The target is a histidine kinase-like ATPase domain-containing protein from Streptomyces, possibly a single domain of it.

Target sequence: MTNLLEAASPDARSMAQSGPGQLLIELDLSAKSIHHAKTIAMENVRLWGLDELAPDIGLSVAELLTNVMRHAAPAVEDGGLKAGHCLVQRVAGGVVVVVHDDDPGLPQERDADPDSVDGRGLILVRALAANVIVVPSPTGKDIVAVFMSPGPAAP

Starting nanobody, numbered sequentially along the chain: QVQLVESGGGLVQPGGSLRLSCAASGFTFSDYIMNWYRQVPGQGLEWVTSIFTDGYTNYADSVKGRFTVSRDNPKSTVSLQMNSLKPEDTGVYYCMALYYLGRIEVHWGQGTQVTVSS

Computed backbone of the complex, before any changes:
Amino acid sequence: MTNLLEAASPDARSMAQSGPGQLLIELDLSAKSIHHAKTIAMENVRLWGLDELAPDIGLSVAELLTNVMRHAAPAVEDGGLKAGHCLVQRVAGGVVVVVHDDDPGLPQERDADPDSVDGRGLILVRALAANVIVVPSPTGKDIVAVFMSPGPAAP
Amino acid sequence: QVQLVESGGGLVQPGGSLRLSCAASGFTFSDYIMNWYRQVPGQGLEWVTSIFTDGYTNYADSVKGRFTVSRDNPKSTVSLQMNSLKPEDTGVYYCMALYYLGRIEVHWGQGTQVTVSS
């Protein structure tokens, strides 16, 4: 583990592990920790030389993690916070963001209902990303957002 | 070595049809979500369609009802049938393979030109 969030602020507990073109963020979900995750994602994307994508990725990370926080099952009855997991990775032609959601609940991408909570939460991300893919998994689902560089066609 | 090779592009009149193909090698094709993107003149790269590992498909609103994506896992190919083509569909069409379990892999083809013109 290369680096903890310095400091996960006193009000947010998060850990970010960065490597070449990759950022893994693990956090106890709160409004403050999500804001820090957004900031760190934007900073890393800029460090990768992809400044033009940083605002959209930051907003999308925040929206996806907020969506996970709202979907928290009552798994933490004693007032604790749900854990969040976010991978941000540079790829050929852009960046991919993956957020895991333990809630397998509907609606999922395949329902695409803009009137549902999931549908409304993803509308912003779909407007910012080139594509948003929702993939069911044994432990819930993964939301995969693909962001493409505005430069020349992908390599 | 991973390769994606698109074919089937060309010049067609409005209302016509084309079928694009993308031949894949160097990876386990059935494990990847396959995608078509296009670069339309005056616009950036635009997502067109995806076909998931289980055969589920999704389309951009601008092509829904006119385009059909399919995959042939034994032949490691993904195809795009494009009907009722419009001048707005003109662009370079790219095949893209996406894997994201445990790590993210993205592979792009070289692109094939589609021109829809009178």

All structures and outcomes described here are computed, and none is measured.

## Variant 1: positions 104 and 106

The binder's CDR3 takes I to N at position 104 and V to A at position 106. I104 lies against target L87, Q89, V91, V96 and V98, with a backbone hydrogen bond to Q89, and V106 rests on target V91. Predicted affinity is far lower than for the starting design, which remains the current lead.

The variant cannot be placed reliably on the target. A polar amide and a shortened side chain probably cover this largely hydrophobic patch poorly, though their effects cannot be separated.

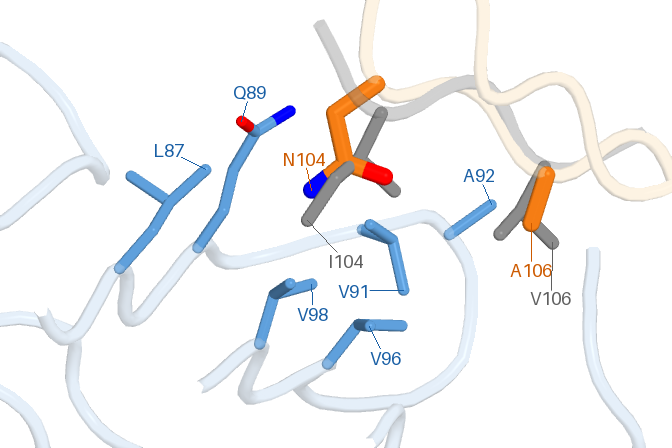
I to N at 104 and V to A at 106, overlaid on the earlier pose near target L87, Q89, V91 and V96, with old side chains gray, new ones orange and target residues blue. In every panel, a dashed line is a polar contact in that particular model; the text counts only contacts that most of the models share.

## Variant 2: positions 101 and 103

The substitutions are L to R at position 101 and R to F at position 103, both in CDR3. Neither original residue keeps a consistent contact with the target. The variant scores above the starting design and becomes the current lead.

R101 now grazes target V135 and P136, and F103 grazes target Q22 and Q89. The loop may benefit from reaching a little more surface, but such light contacts explain the gain only weakly.

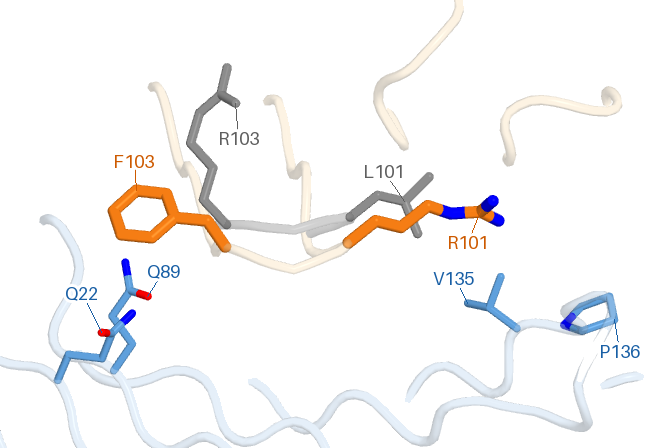
L to R at 101 and R to F at 103, with target Q22, Q89, V135 and P136.

## Variant 3: positions 52 and 56

CDR2 receives F to L at position 52 and Y to S at position 56. In the current lead, F52 sits against target I133, while Y56 only brushes target E109. By the score, the variant is far superior, and it takes over as the current lead.

L52 keeps the contact with I133, and S56 has no lasting partner. Leucine may fit against I133 more easily, or shedding a bulky, little-used tyrosine may help. The contacts do not account for the size of the gain.

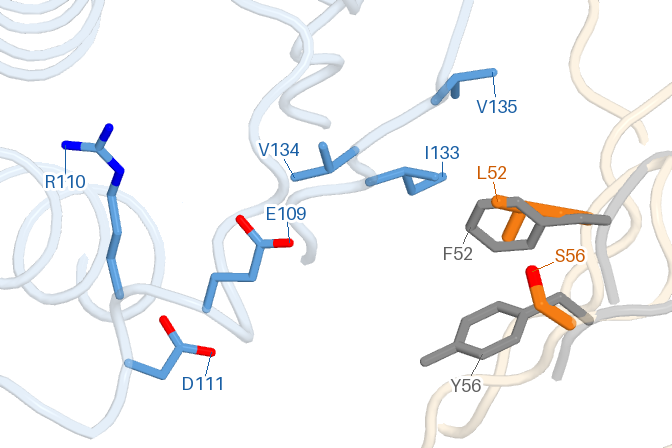
F to L at 52 and Y to S at 56, with target E109, R110 and I133.

## Variant 4: positions 100 and 104

This variant carries Y to D at position 100 and I to T at position 104. Binder Y100 covers target V98, V135, D142 and V144 and hydrogen-bonds to D142, while I104 occupies the patch around target V96. It scores far below the current lead, and variant 3 is retained.

No dependable binding geometry emerges. Aspartate would bring a negative charge beside target D142, and threonine a hydroxyl among valines; either could be costly.

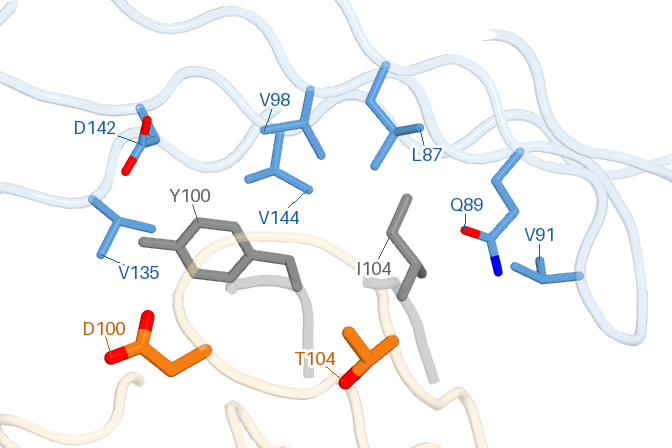
Y to D at 100 and I to T at 104, overlaid on the earlier pose near target Q89, V98, D142 and V144.

## Variant 5: positions 52 and 98

Here the substitutions are L to P at position 52 in CDR2 and L to Y at position 98 in CDR3. L52 contacts target I133, and L98 lightly touches target V96, I133, V144 and V146. Predicted affinity is much lower, so neither is kept.

The arrangement of the complex becomes uncertain. Proline may distort the CDR2 backbone, and tyrosine may be too large and polar for the hydrophobic space at 98.

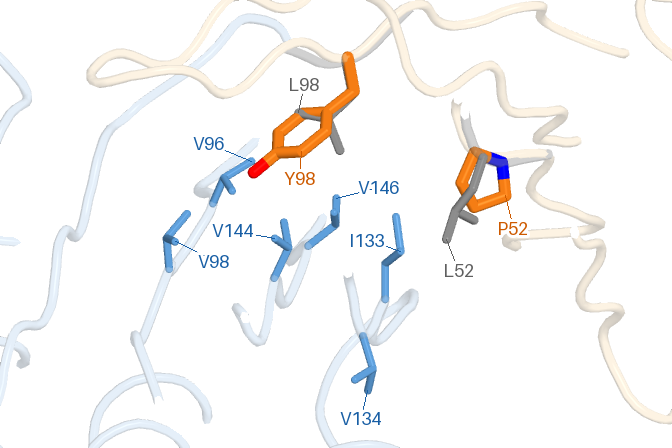
L to P at 52 and L to Y at 98, overlaid on the earlier pose near target V96, I133, V144 and V146.

## Variant 6: positions 98 and 101

CDR3 takes L to V at position 98 and R to H at position 101. L98 skims the hydrophobic surface around target V144, and R101 makes light contact with target V135, S137 and D142. The result is inferior to the current lead by the score and is set aside.

Neither new residue maintains contact with the target. Both are shorter than those they replace and probably fall short of the surface, and histidine also gives up most of the positive charge near D142.

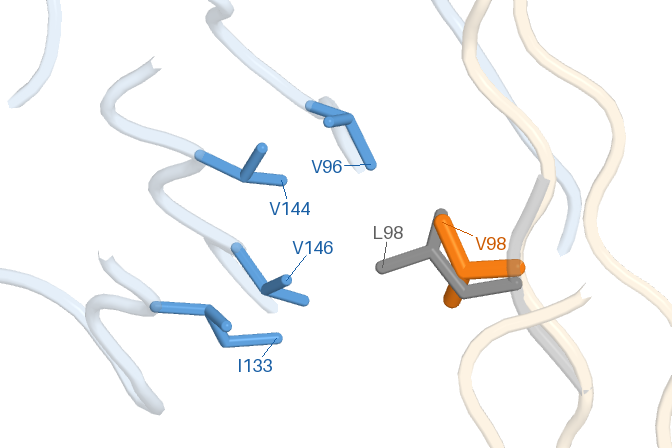
L to V at 98, with target V96, I133, V144 and V146.

## Variant 7: positions 100 and 106

The substitutions are Y to K at position 100 and V to W at position 106. Y100 spans the site formed by target V98, V135, D142 and V144, and V106 meets target V91. The pair scores well below the current lead, which stays in place.

The prediction does not settle on a trustworthy pose. Although lysine could pair with D142, its charge may sit badly among the valines, and tryptophan may crowd V91.

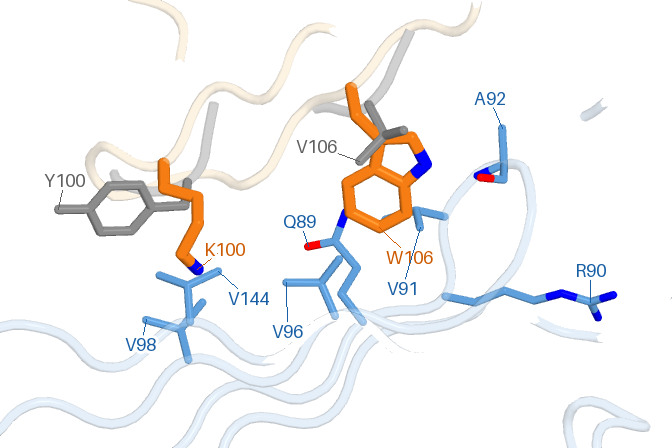
Y to K at 100 and V to W at 106, overlaid on the earlier pose near target V91, A92, V98 and V144.

## Variant 8: positions 101 and 104

R to L at position 101 restores the starting residue and is combined with I to L at position 104. R101 lies at the edge of target V135, S137 and D142, while I104 contacts target L87, Q89, V91, V96 and V98. Predicted affinity is lower, and variant 3 remains the current lead.

L101 has no stable contact. L104 preserves the backbone hydrogen bond and still meets Q89 and V96, but no longer lies against L87, V91 or V98. The cost may come from leucine's different branching, the missing arginine, or both.

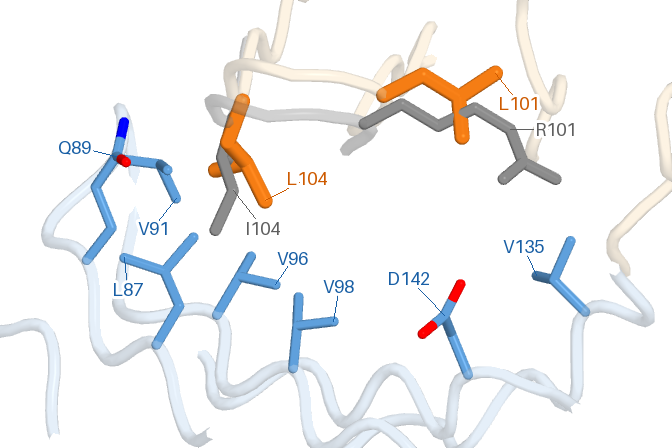
R to L at 101 and I to L at 104, with target Q89, V91, V96, V135 and D142.

## Variant 9: positions 52 and 101

The binder receives L to D at position 52 and R to G at position 101. L52 rests against target I133, and R101 brushes target V135, S137 and D142. This variant ranks below the current lead on score and is not carried forward.

Both positions lose their hold on the target. A carboxylate is a poor partner for isoleucine, and glycine has no side chain to extend toward D142, so both may contribute.

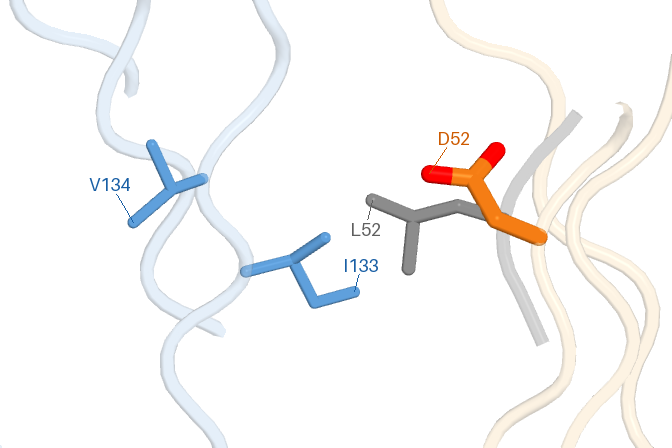
L to D at 52, with target I133 and V134.

## Variant 10: positions 35 and 104

N to Y at position 35 in CDR1 accompanies I to E at position 104. N35 is in marginal contact with target N131 and I133, and I104 sits on the patch that includes target L87, V91 and V96. Predicted affinity is far lower than for the current lead, and both substitutions are dropped.

The binder's placement is unresolved. Glutamate would press a charge against hydrophobic side chains, while tyrosine may need more room than position 35 offers.

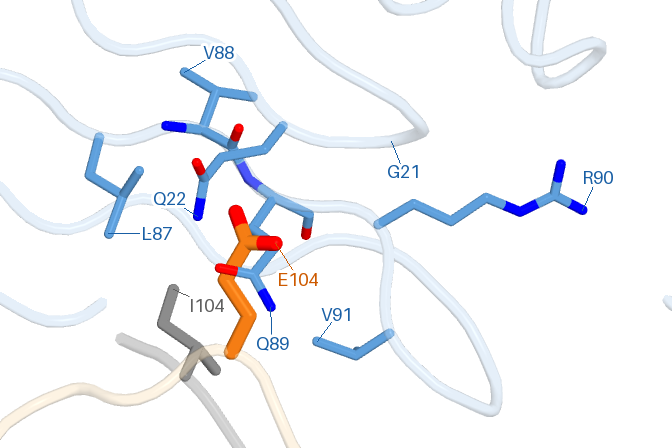
I to E at 104, overlaid on the earlier pose near target Q22, L87, Q89 and V91.

## Variant 11: positions 100 and 104

The substitutions are Y to F at position 100 and I to W at position 104. Y100 hydrogen-bonds to target D142 amid the neighboring valines, and I104 fits against target Q89 and the hydrophobic residues around it. The score marks this variant as far inferior, leaving the current lead unchanged.

No reliable complex is obtained. Phenylalanine removes only a hydroxyl, whereas tryptophan adds considerable bulk, so crowding at 104 is a plausible but untested cause.

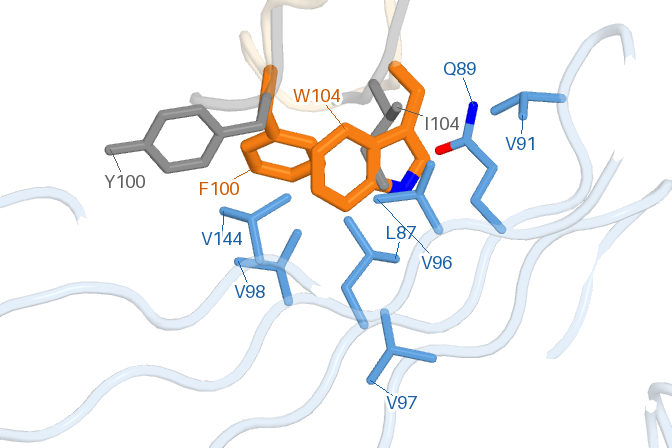
Y to F at 100 and I to W at 104, overlaid on the earlier pose near target Q89, V96, V98 and V144.

## Variant 12: positions 100 and 104

This variant has Y to I at position 100 and I to V at position 104. Y100 contacts target V98, V135, D142 and V144, and I104 contacts target L87, Q89, V91, V96 and V98; they hydrogen-bond to D142 and Q89, respectively. Predicted affinity is higher, and the variant replaces variant 3 as the current lead.

I100 still meets V98, D142 and V144, without the hydrogen bond. V104 keeps its backbone bond and its contacts with Q89, V91 and V96. Elsewhere, binder R101 gains a hydrogen bond to the backbone of target P136, while binder I33 loses contact with target I133. Compact, branched hydrophobic residues may let the loop settle more favorably, and the tyrosine hydroxyl appears dispensable.

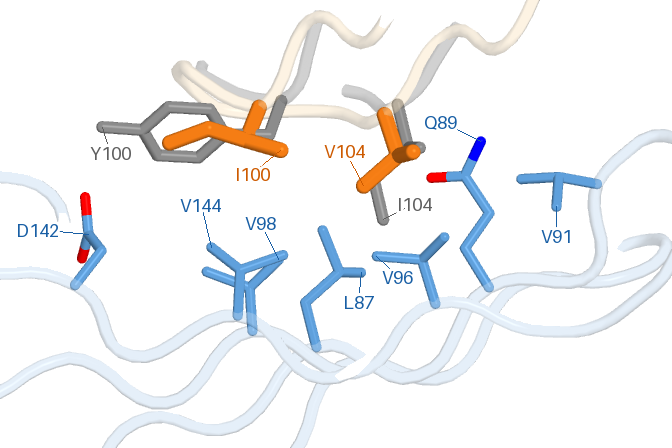
Y to I at 100 and I to V at 104, with target Q89, V96, V98, D142 and V144.

## Variant 13: positions 52 and 98

L to F at position 52, a return to the starting residue, is paired with L to V at position 98. L52 lies on target I133, and L98 grazes target V96, I133, V144 and V146. The variant scores far below the current lead, so variant 12 is kept.

Its position on the target is uncertain. Both residues appear separately in earlier designs that adopt a defined pose, so the loss may reflect their combination around I133 or the altered CDR3.

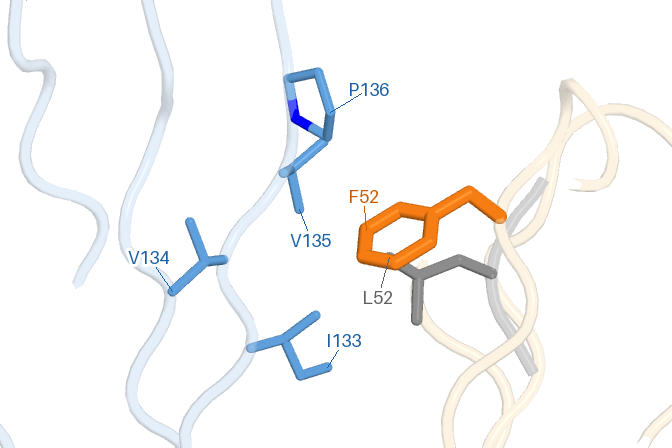
L to F at 52, with target I133, V134 and V135.

## Variant 14: positions 98 and 102

CDR3 takes L to R at position 98 and G to A at position 102. L98 lightly contacts the hydrophobic surface around target V144, and G102 just reaches target L87. Predicted affinity is much lower, and the current lead stands.

The prediction gives no credible placement. Arginine would put a long, charged side chain among nonpolar residues, and alanine may restrict a turn that relies on glycine's flexibility.

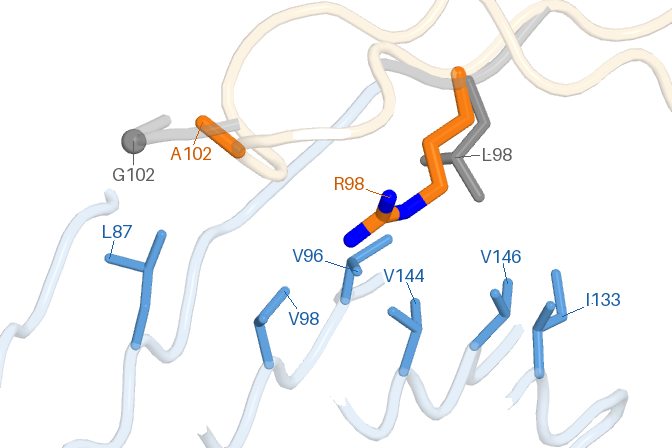
L to R at 98 and G to A at 102, overlaid on the earlier pose near target L87, V96, I133 and V144.

## Variant 15: positions 98 and 102

The substitutions are L to F at position 98 and G to L at position 102. L98 skims target V96, I133, V144 and V146, and G102 brushes target L87. By the score, the variant is far inferior to the current lead and is not adopted.

F98 makes firmer contact with V96, I133 and V144, but L102 has no persistent partner. Binder I100 loses target D142 and V144, and binder R101 loses its hydrogen bond to target P136. The larger ring or the loss of glycine probably shifts the loop, at a cost that outweighs the local gain.

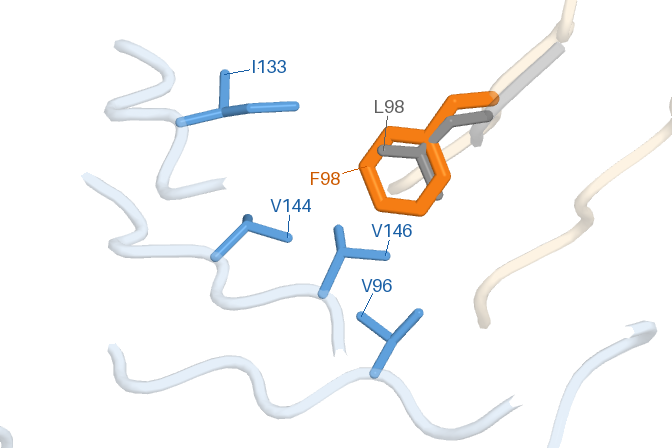
L to F at 98, with target V96, I133, V144 and V146.

## The final design

Variant 12 is the best design overall. It combines the substitutions of variants 2, 3 and 12, scores far above the starting nanobody, and has a confidently predicted interface.

Final sequence: QVQLVESGGGLVQPGGSLRLSCAASGFTFSDYIMNWYRQVPGQGLEWVTSILTDGSTNYADSVKGRFTVSRDNPKSTVSLQMNSLKPEDTGVYYCMALYIRGFVEVHWGQGTQVTVSS

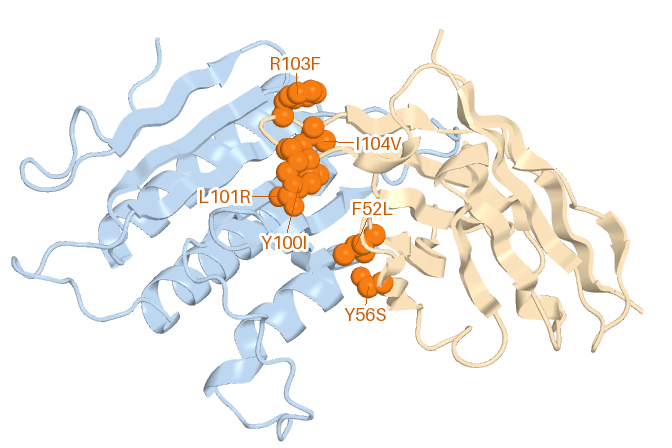
The final complex, with the target pale blue, the binder pale orange and side chains that differ from the start shown as orange spheres.

## What the predictions favor

The predictions favor compact hydrophobic side chains against the target's valine-rich strands. In CDR3, I100 covers target V98 and V144, V104 meets target V91 and V96 and hydrogen-bonds through its backbone to Q89, and V106 also rests on V91. A long, positive residue suits position 101, where arginine forms a salt bridge with target D142 and a hydrogen bond to the backbone of P136. L98 and G102 are best retained despite their light contacts, and F103 is carried along with R101.

In CDR2, leucine at 52 suits target I133, S50 hydrogen-bonds to target N131, and a small serine suffices at 56. The framework also contributes, although these positions are never varied. Binder Y37, L45 and W108 surround target M148, W47 lies against target N131, and Q39 and W108 hydrogen-bond to the backbones of target P152 and A92, respectively.

The predictions disfavor charge at 52, 98, 100 and 104, small polar residues at 104, added bulk at 98, 102, 104 and 106, and shorter residues at 98 and 101. Because every substitution is tested in a pair, these preferences are inferred from patterns across variants rather than from isolated effects.